# Side-chain swaps in a minibinder for an anti-sigma factor antagonist

A lone histidine sits in a loop beside the helices that make up this binding site, where arginines mingle with small hydrophobic residues. The target was an anti-sigma factor antagonist from Eubacteriales, possibly one domain of it, and the binder was a 72-residue design with two helices joined by an acidic loop.

Target: MLITADYSAGRLTIHLEGELDHHSARRGMADIERLLDEYMPRDAILDMSALTFMDSAGIALILRTERRMRRAGGRASVENPAQQPLRVLDAAGIDRMIPVRGGLRT

Starting binder: SSSERRLRRLYKFLARALRRFINYVYDDDDDDDDDYDYFADDNVDFSRALARLGRYLEEFLREWDEYVRENQ

Predicted structure:
Amino acid sequence: MLITADYSAGRLTIHLEGELDHHSARRGMADIERLLDEYMPRDAILDMSALTFMDSAGIALILRTERRMRRAGGRASVENPAQQPLRVLDAAGIDRMIPVRGGLRT
Amino acid sequence: SSSERRLRRLYKFLARALRRFINYVYDDDDDDDDDYDYFADDNVDFSRALARLGRYLEEFLREWDEYVRENQ
Repeated sequence: MLITADYSAGRLTIHLEGELDHHSARRGMADIERLLDEYMPRDAILDMSALTFMDSAGIALILRTERRMRRAGGRASVENPAQQPLRVLDAAGIDRMIPVRGGLRT
Repeated sequence: SSSERRLRRLYKFLARALRRFINYVYDDDDDDDDDYDYFADDNVDFSRALARLGRYLEEFLREWDEYVRENQ
């Protein structure tokens, strides 16, 4: 899984690409924490438009990111999940805890 | 139908596993949690909770696909 980021005006957009699973989640979370420490954003956005696969490790990564942001007084959200990650997010009801925007949502 | 009953049962197990996992992640520990590594290889309790959630999630999604296929 590849991670890149864009930061502007207190908003950090973290781009996730490839597959987010138990194999990649630990390194992915460490990279996200390094980015959060570097930029200290008010809004952290997990852009999932290039993520082709996600399992429960992806849920854990999202929740951990939200907890870290909330403890820092900020906010986290998910944007543009592709079809497979969106199915996982919907099954877990993640939108009840974290805003999920974009995709084929109503 | 039997597939619908299996789907409802799996969803109940998934919801319970997710609630336990959320409580684990958001639980306030008393002193020193800011650098806690949930993903560390030696965090056996976190790894078990994540694996249980993953198994129920995978089974639910598989049964959901079967249910949709049978009713389409």

Every structure and outcome here was a computer prediction, with nothing measured at the bench. Each step made one or two swaps in the running best, which began as the starting binder.

## L to M at position 57

The binder's L57, in the second helix, rested against target S56. With M in its place, the prediction was looser binding. The variant had no reliable pose, so the cause was unclear, though flexible methionine may have fitted less well than compact leucine. L57 stayed.

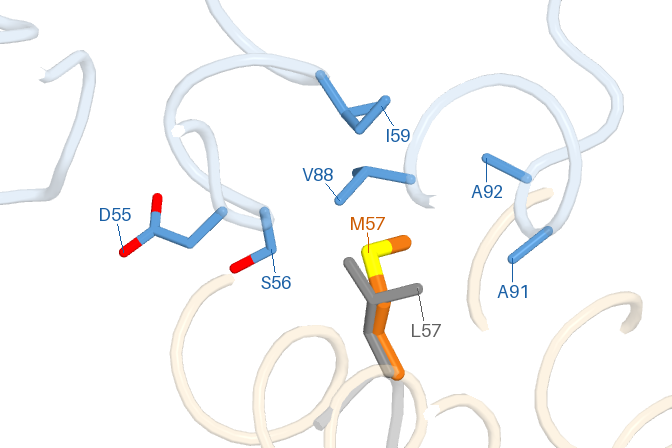
L to M at position 57 near target S56, I59 and V88, with the old side chain gray, the new one orange and target residues blue. Each close-up shows one of several predicted models, with close polar atoms joined by dashes; the description keeps to bonds found in a majority of the models.

## Y to M at position 26, A to R at position 40

The binder's Y26, in the first helix, lay against target L63, E66, R67, R70 and M97, hydrogen bonding to E66 and the L63 backbone. Loop residue A40 only grazed target R26. The predicted outcome of swapping both was a decline in binding, and neither was kept. No trustworthy pose emerged. Losing the tyrosine hydroxyl could have hurt, as could placing one arginine near another.

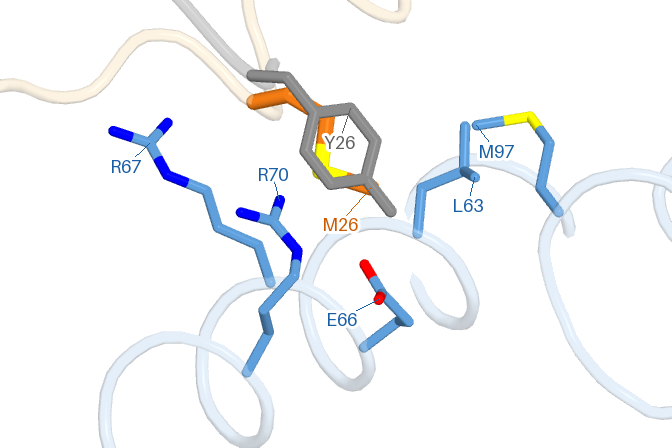
Y to M at position 26, with target L63, E66, R67, R70 and M97.

## F to L at position 21

In the first helix, binder F21 contacted target A60 and L63. Edited to L, the binder was predicted to hold the target more strongly, and this became the running best.

Leucine kept the same partners. Binder V25, F46 and L53 gained contact with target R64, A60 and I59 respectively, although binder Y38 lost its hydrogen bond to R67. The smaller side chain probably let its neighbors settle closer.

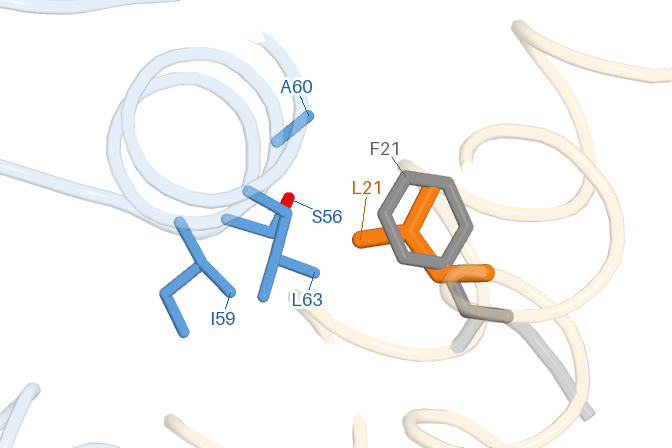
F to L at position 21, with target I59, A60 and L63.

## I to E at position 22, G to H at position 54

Binder I22 leaned on target M97, while G54, in the second helix, hardly reached target S56. Introducing E and H gave far looser predicted binding, and both were dropped. The complex could not be modelled with confidence. A carboxylate against greasy methionine was a plausible culprit, but the histidine may have contributed.

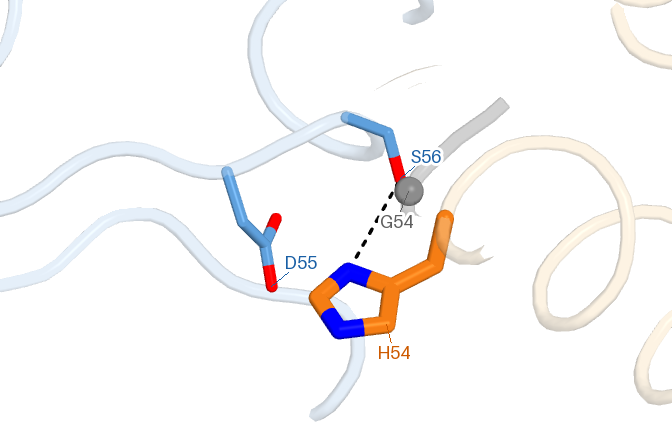
G to H at position 54, with target D55 and S56.

## L to Y at position 18

Binder L18, in the first helix, sat against target A92. Changing it to Y brought a steep decline in predicted binding, so leucine remained. There was no dependable pose to inspect. The larger ring may have been hard to accommodate in this particular version of the binder.

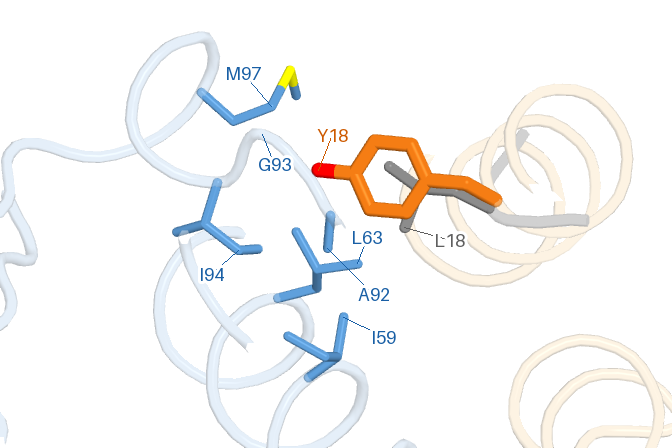
L to Y at position 18, with target I59, L63, A92 and M97.

## D to S at position 32, D to V at position 65

The binder's loop residue D32 formed a salt bridge with target R71, and D65, in the second helix, formed one with target R87. With both replaced, the binder was expected to bind far less strongly, and the variant was discarded. Its placement was uncertain. Removing acids that faced arginines was a likely cause, though their shares could not be separated.

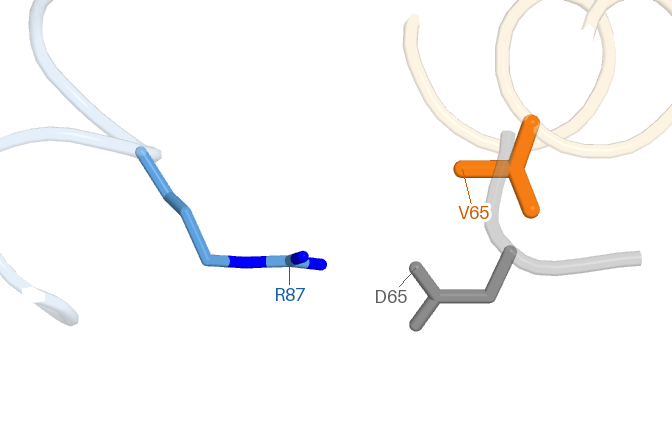
D to V at position 65 near target R87, with the variant overlaid on the earlier design's pose.

## F to W at position 39, G to D at position 54

Binder F39 reached from the loop to target A25, R26, M29, A60 and L61, and G54 still only brushed target S56. With W and D introduced, the prediction was tighter binding, making this the running best.

Tryptophan covered much the same patch, trading L61 for A57. Binder D54 hydrogen bonded to target H22 and to the side chain and backbone of S56, despite the like charge of target D55 nearby. Binder L61 gained target A91, while L53 lost I59 and L57 lost S56. The broader ring and the new hydrogen bonds could each have helped.

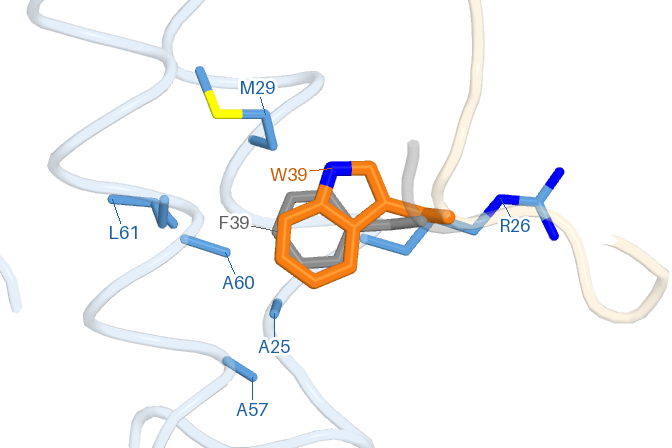
F to W at position 39, with target A25, R26, M29, A57, A60 and L61.

## L to F at position 57

By now binder L57 rested on target V88. The computed outcome of changing it to F was a decline in binding, so leucine stayed.

The ring touched target S56, I59, V88, A91 and A92, and binder Y38 gained a hydrogen bond to target R64, but binder L61 lost A91. More contact did not mean a better fit. Taken with the methionine result, this suggested that leucine's shape mattered.

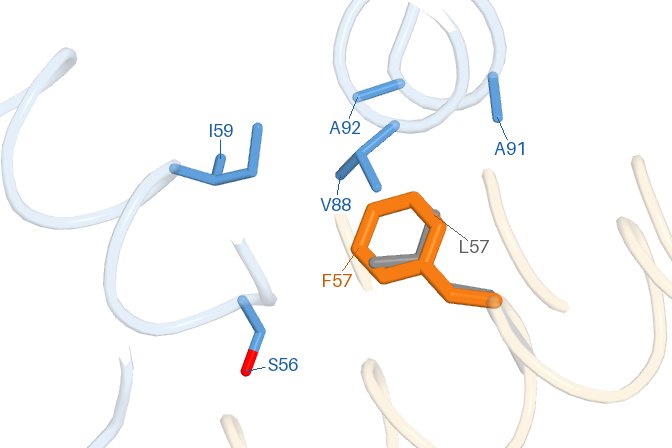
L to F at position 57, with target S56, I59, V88, A91 and A92.

## V to R at position 25

Binder V25, in the first helix, nestled against target L63 and R64, with a backbone hydrogen bond to R67. Edited to R, the binder was predicted to bind far less strongly, and valine was retained. No convincing pose was found, but a long, positive side chain seemed ill suited to a snug spot flanked by arginines.

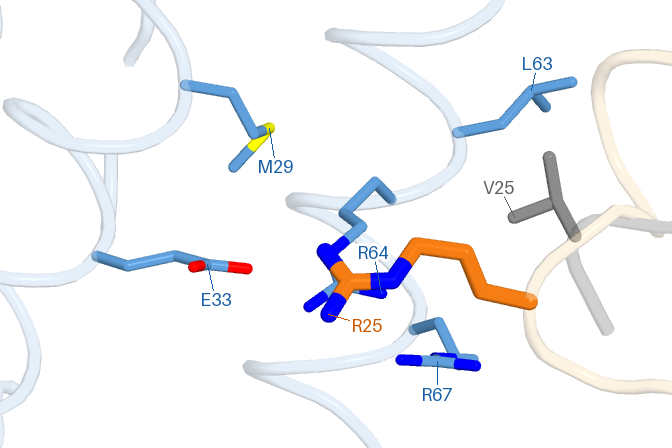
V to R at position 25 near target L63, R64 and R67, with the variant overlaid on the earlier design's pose.

## D to A at position 31, Y to L at position 38

In the binder's loop, D31 had no lasting target contact and Y38 lay against target R64. Introducing A and L gave tighter predicted binding and a new running best.

A31 stayed clear of the target, and L38 only skimmed R64. Binder V25 gained target A60, but L21 lost L63, W39 lost A57, and D34 lost a backbone hydrogen bond to R64. These contacts did not explain the gain.

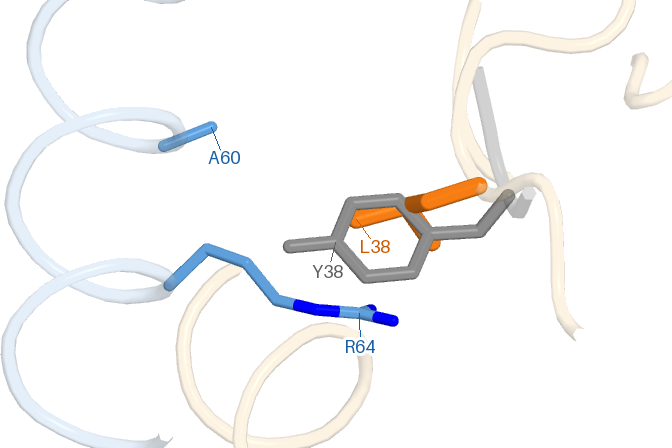
Y to L at position 38, with target A60 and R64.

## D to Q at position 32

At this point binder D32 no longer touched the target consistently. The predicted outcome with Q was essentially no change in binding, and the running best stood. Glutamine grazed target R64, R67 and R71, while binder V25 lost A60. With the earlier salt bridge already gone, there was probably little to lose.

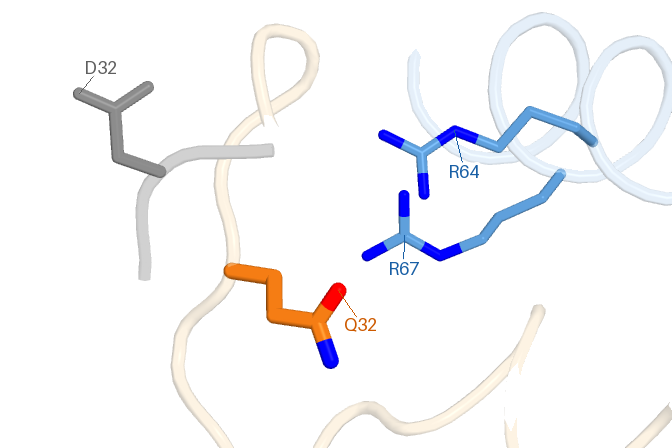
D to Q at position 32, with target R64 and R67.

## D to F at position 37

Binder D37 made a salt bridge from the loop to target R26. Carrying F instead, the binder was expected to bind about as strongly, and the swap was not adopted.

The ring found no stable partner. Among other shifts, binder D35 paired with target R64 while nearing the like-charged target E33. The R26 bridge appeared dispensable, perhaps because the loop could rearrange.

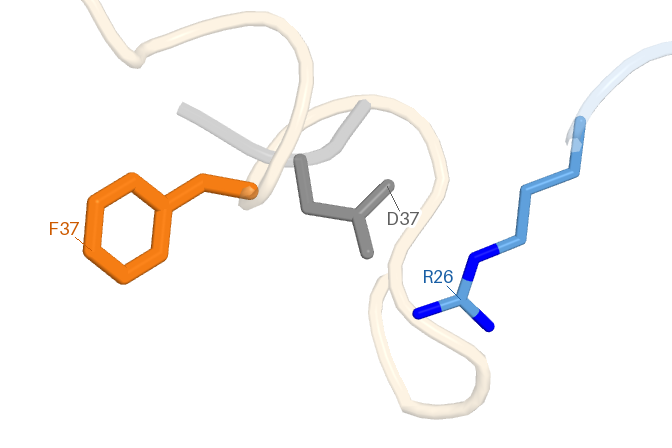
D to F at position 37, with target R26.

## L to Y at position 18, V to I at position 68

Binder L18 still sat on target A92, and V68, in the second helix, had no regular target contact. Introducing Y and I left predicted binding about steady, so neither was carried forward.

Y18 touched target I59 and A92, while I68 stayed off the interface. Binder L21 regained target L63, and V25 lost A60. Tyrosine's earlier penalty evidently depended on context, with either I68 or the intervening swaps making the difference.

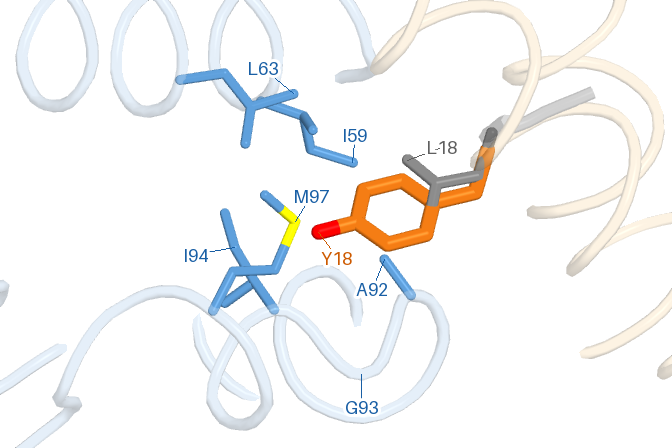
L to Y at position 18, with target I59, L63, A92 and M97.

## V to W at position 25, Y to M at position 26

Binder V25 contacted target A60, L63, R64 and R67, and Y26 retained its hydrogen bonds to target E66 and the L63 backbone. The modelled outcome of this pair was a decline in binding, and both were set aside.

W25 made only a backbone hydrogen bond to R64. M26 took over valine's former contacts, leaving E66 and M97 behind, and binder L21 lost target I59 and A60. This looked like a shifted helix, which either swap might have caused.

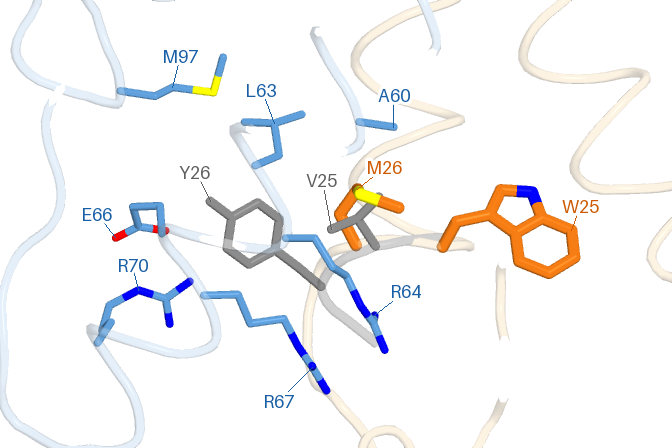
V to W at position 25 and Y to M at position 26, with target A60, L63, R64, E66 and R67.

## R to E at position 19, I to V at position 22

In the first helix, binder R19 had no persistent target contact, and I22 touched target M97. So edited, the binder was predicted to bind about as strongly, leaving the running best unchanged.

E19 stayed away from the target and V22 still reached M97, although binder Y26 lost M97 and V25 lost A60. A smaller hydrophobic residue apparently sufficed at position 22.

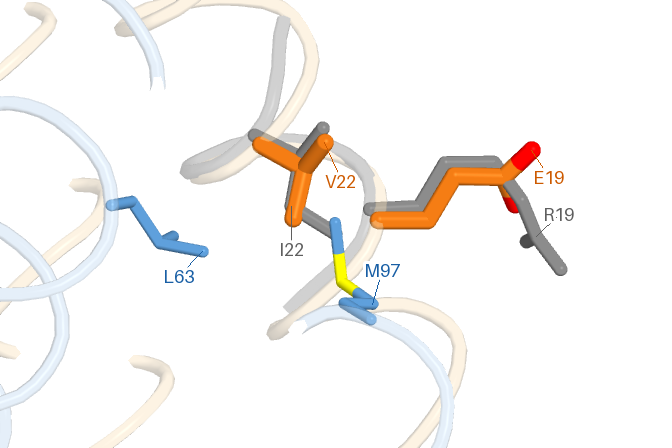
I to V at position 22 and R to E at position 19, with target L63 and M97.

## F to Y at position 46

Binder F46, in the second helix, rested on target A60. With Y introduced, the prediction was looser binding, so phenylalanine stayed. Tyrosine still touched A60, but binder Y36 lost its backbone hydrogen bond to target R64. The added hydroxyl may have lacked a partner in this nonpolar spot.

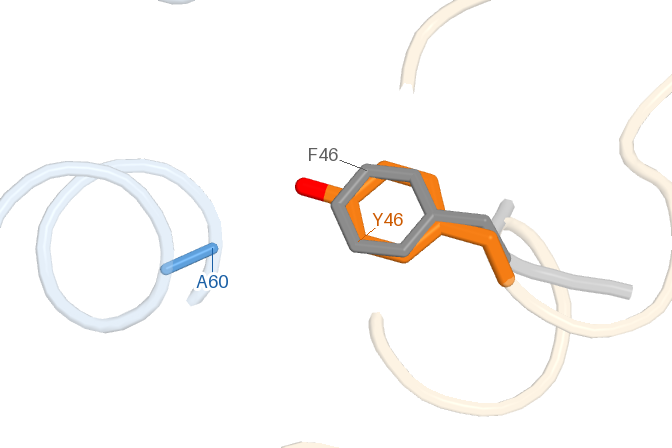
F to Y at position 46, with target A60.

## D to I at position 37, L to F at position 50

Binder D37 paired with target R26. L50, in the second helix, lay against target H22, S56 and A57, with a backbone hydrogen bond to S56. The predicted outcome of swapping both was a sharp decline in binding, and neither was kept.

I37 had no stable contact. F50 traded A57 for target A60, which binder F46 lost, and binder Y36 lost its bond to target R64. Since position 37 had tolerated F, crowding by F50 was the likelier cause, though it was never tested alone.

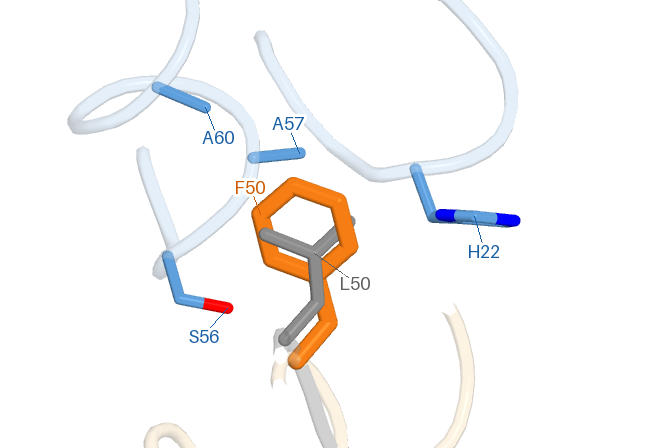
L to F at position 50, with target H22, S56, A57 and A60.

## What this target wants from a binder

The overall best carried F to L at position 21, D to A at 31, Y to L at 38, F to W at 39 and G to D at 54. Its interface was modelled with confidence, and its predicted binding was far better than the starting binder's.

Best design: SSSERRLRRLYKFLARALRRLINYVYDDDDADDDDYDLWADDNVDFSRALARLDRYLEEFLREWDEYVRENQ

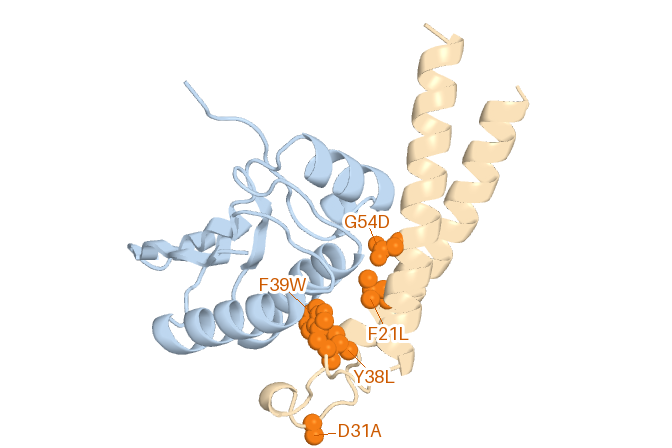
The whole final complex, with the target pale blue, the binder pale orange and side chains that differ from the start as orange spheres.

The predictions favored compact hydrophobic side chains against the target's helices: binder L21 on I59 and A60, V25 on A60, L63 and R64, I or V at 22 on M97, L50 by H22 and S56, and L57 on V88. Binder L14, L18, F60 and L61 covered target A91 and A92.

Aromatics suited particular places, with binder Y26 hydrogen bonding to target E66, W39 spanning A25, R26 and M29, and F46 on A60. The favored design also set binder D54 against target H22 and S56, and D65 against R87, although neither acid was tested alone. Loop positions 32 and 37 were forgiving in that design.

The predictions argued against arginine at binder position 25, methionine or phenylalanine at 57, and tyrosine at 46. On weaker evidence from paired swaps, they also discouraged a charge at 22, extra bulk at 25 or 50, and giving up Y26 or D65.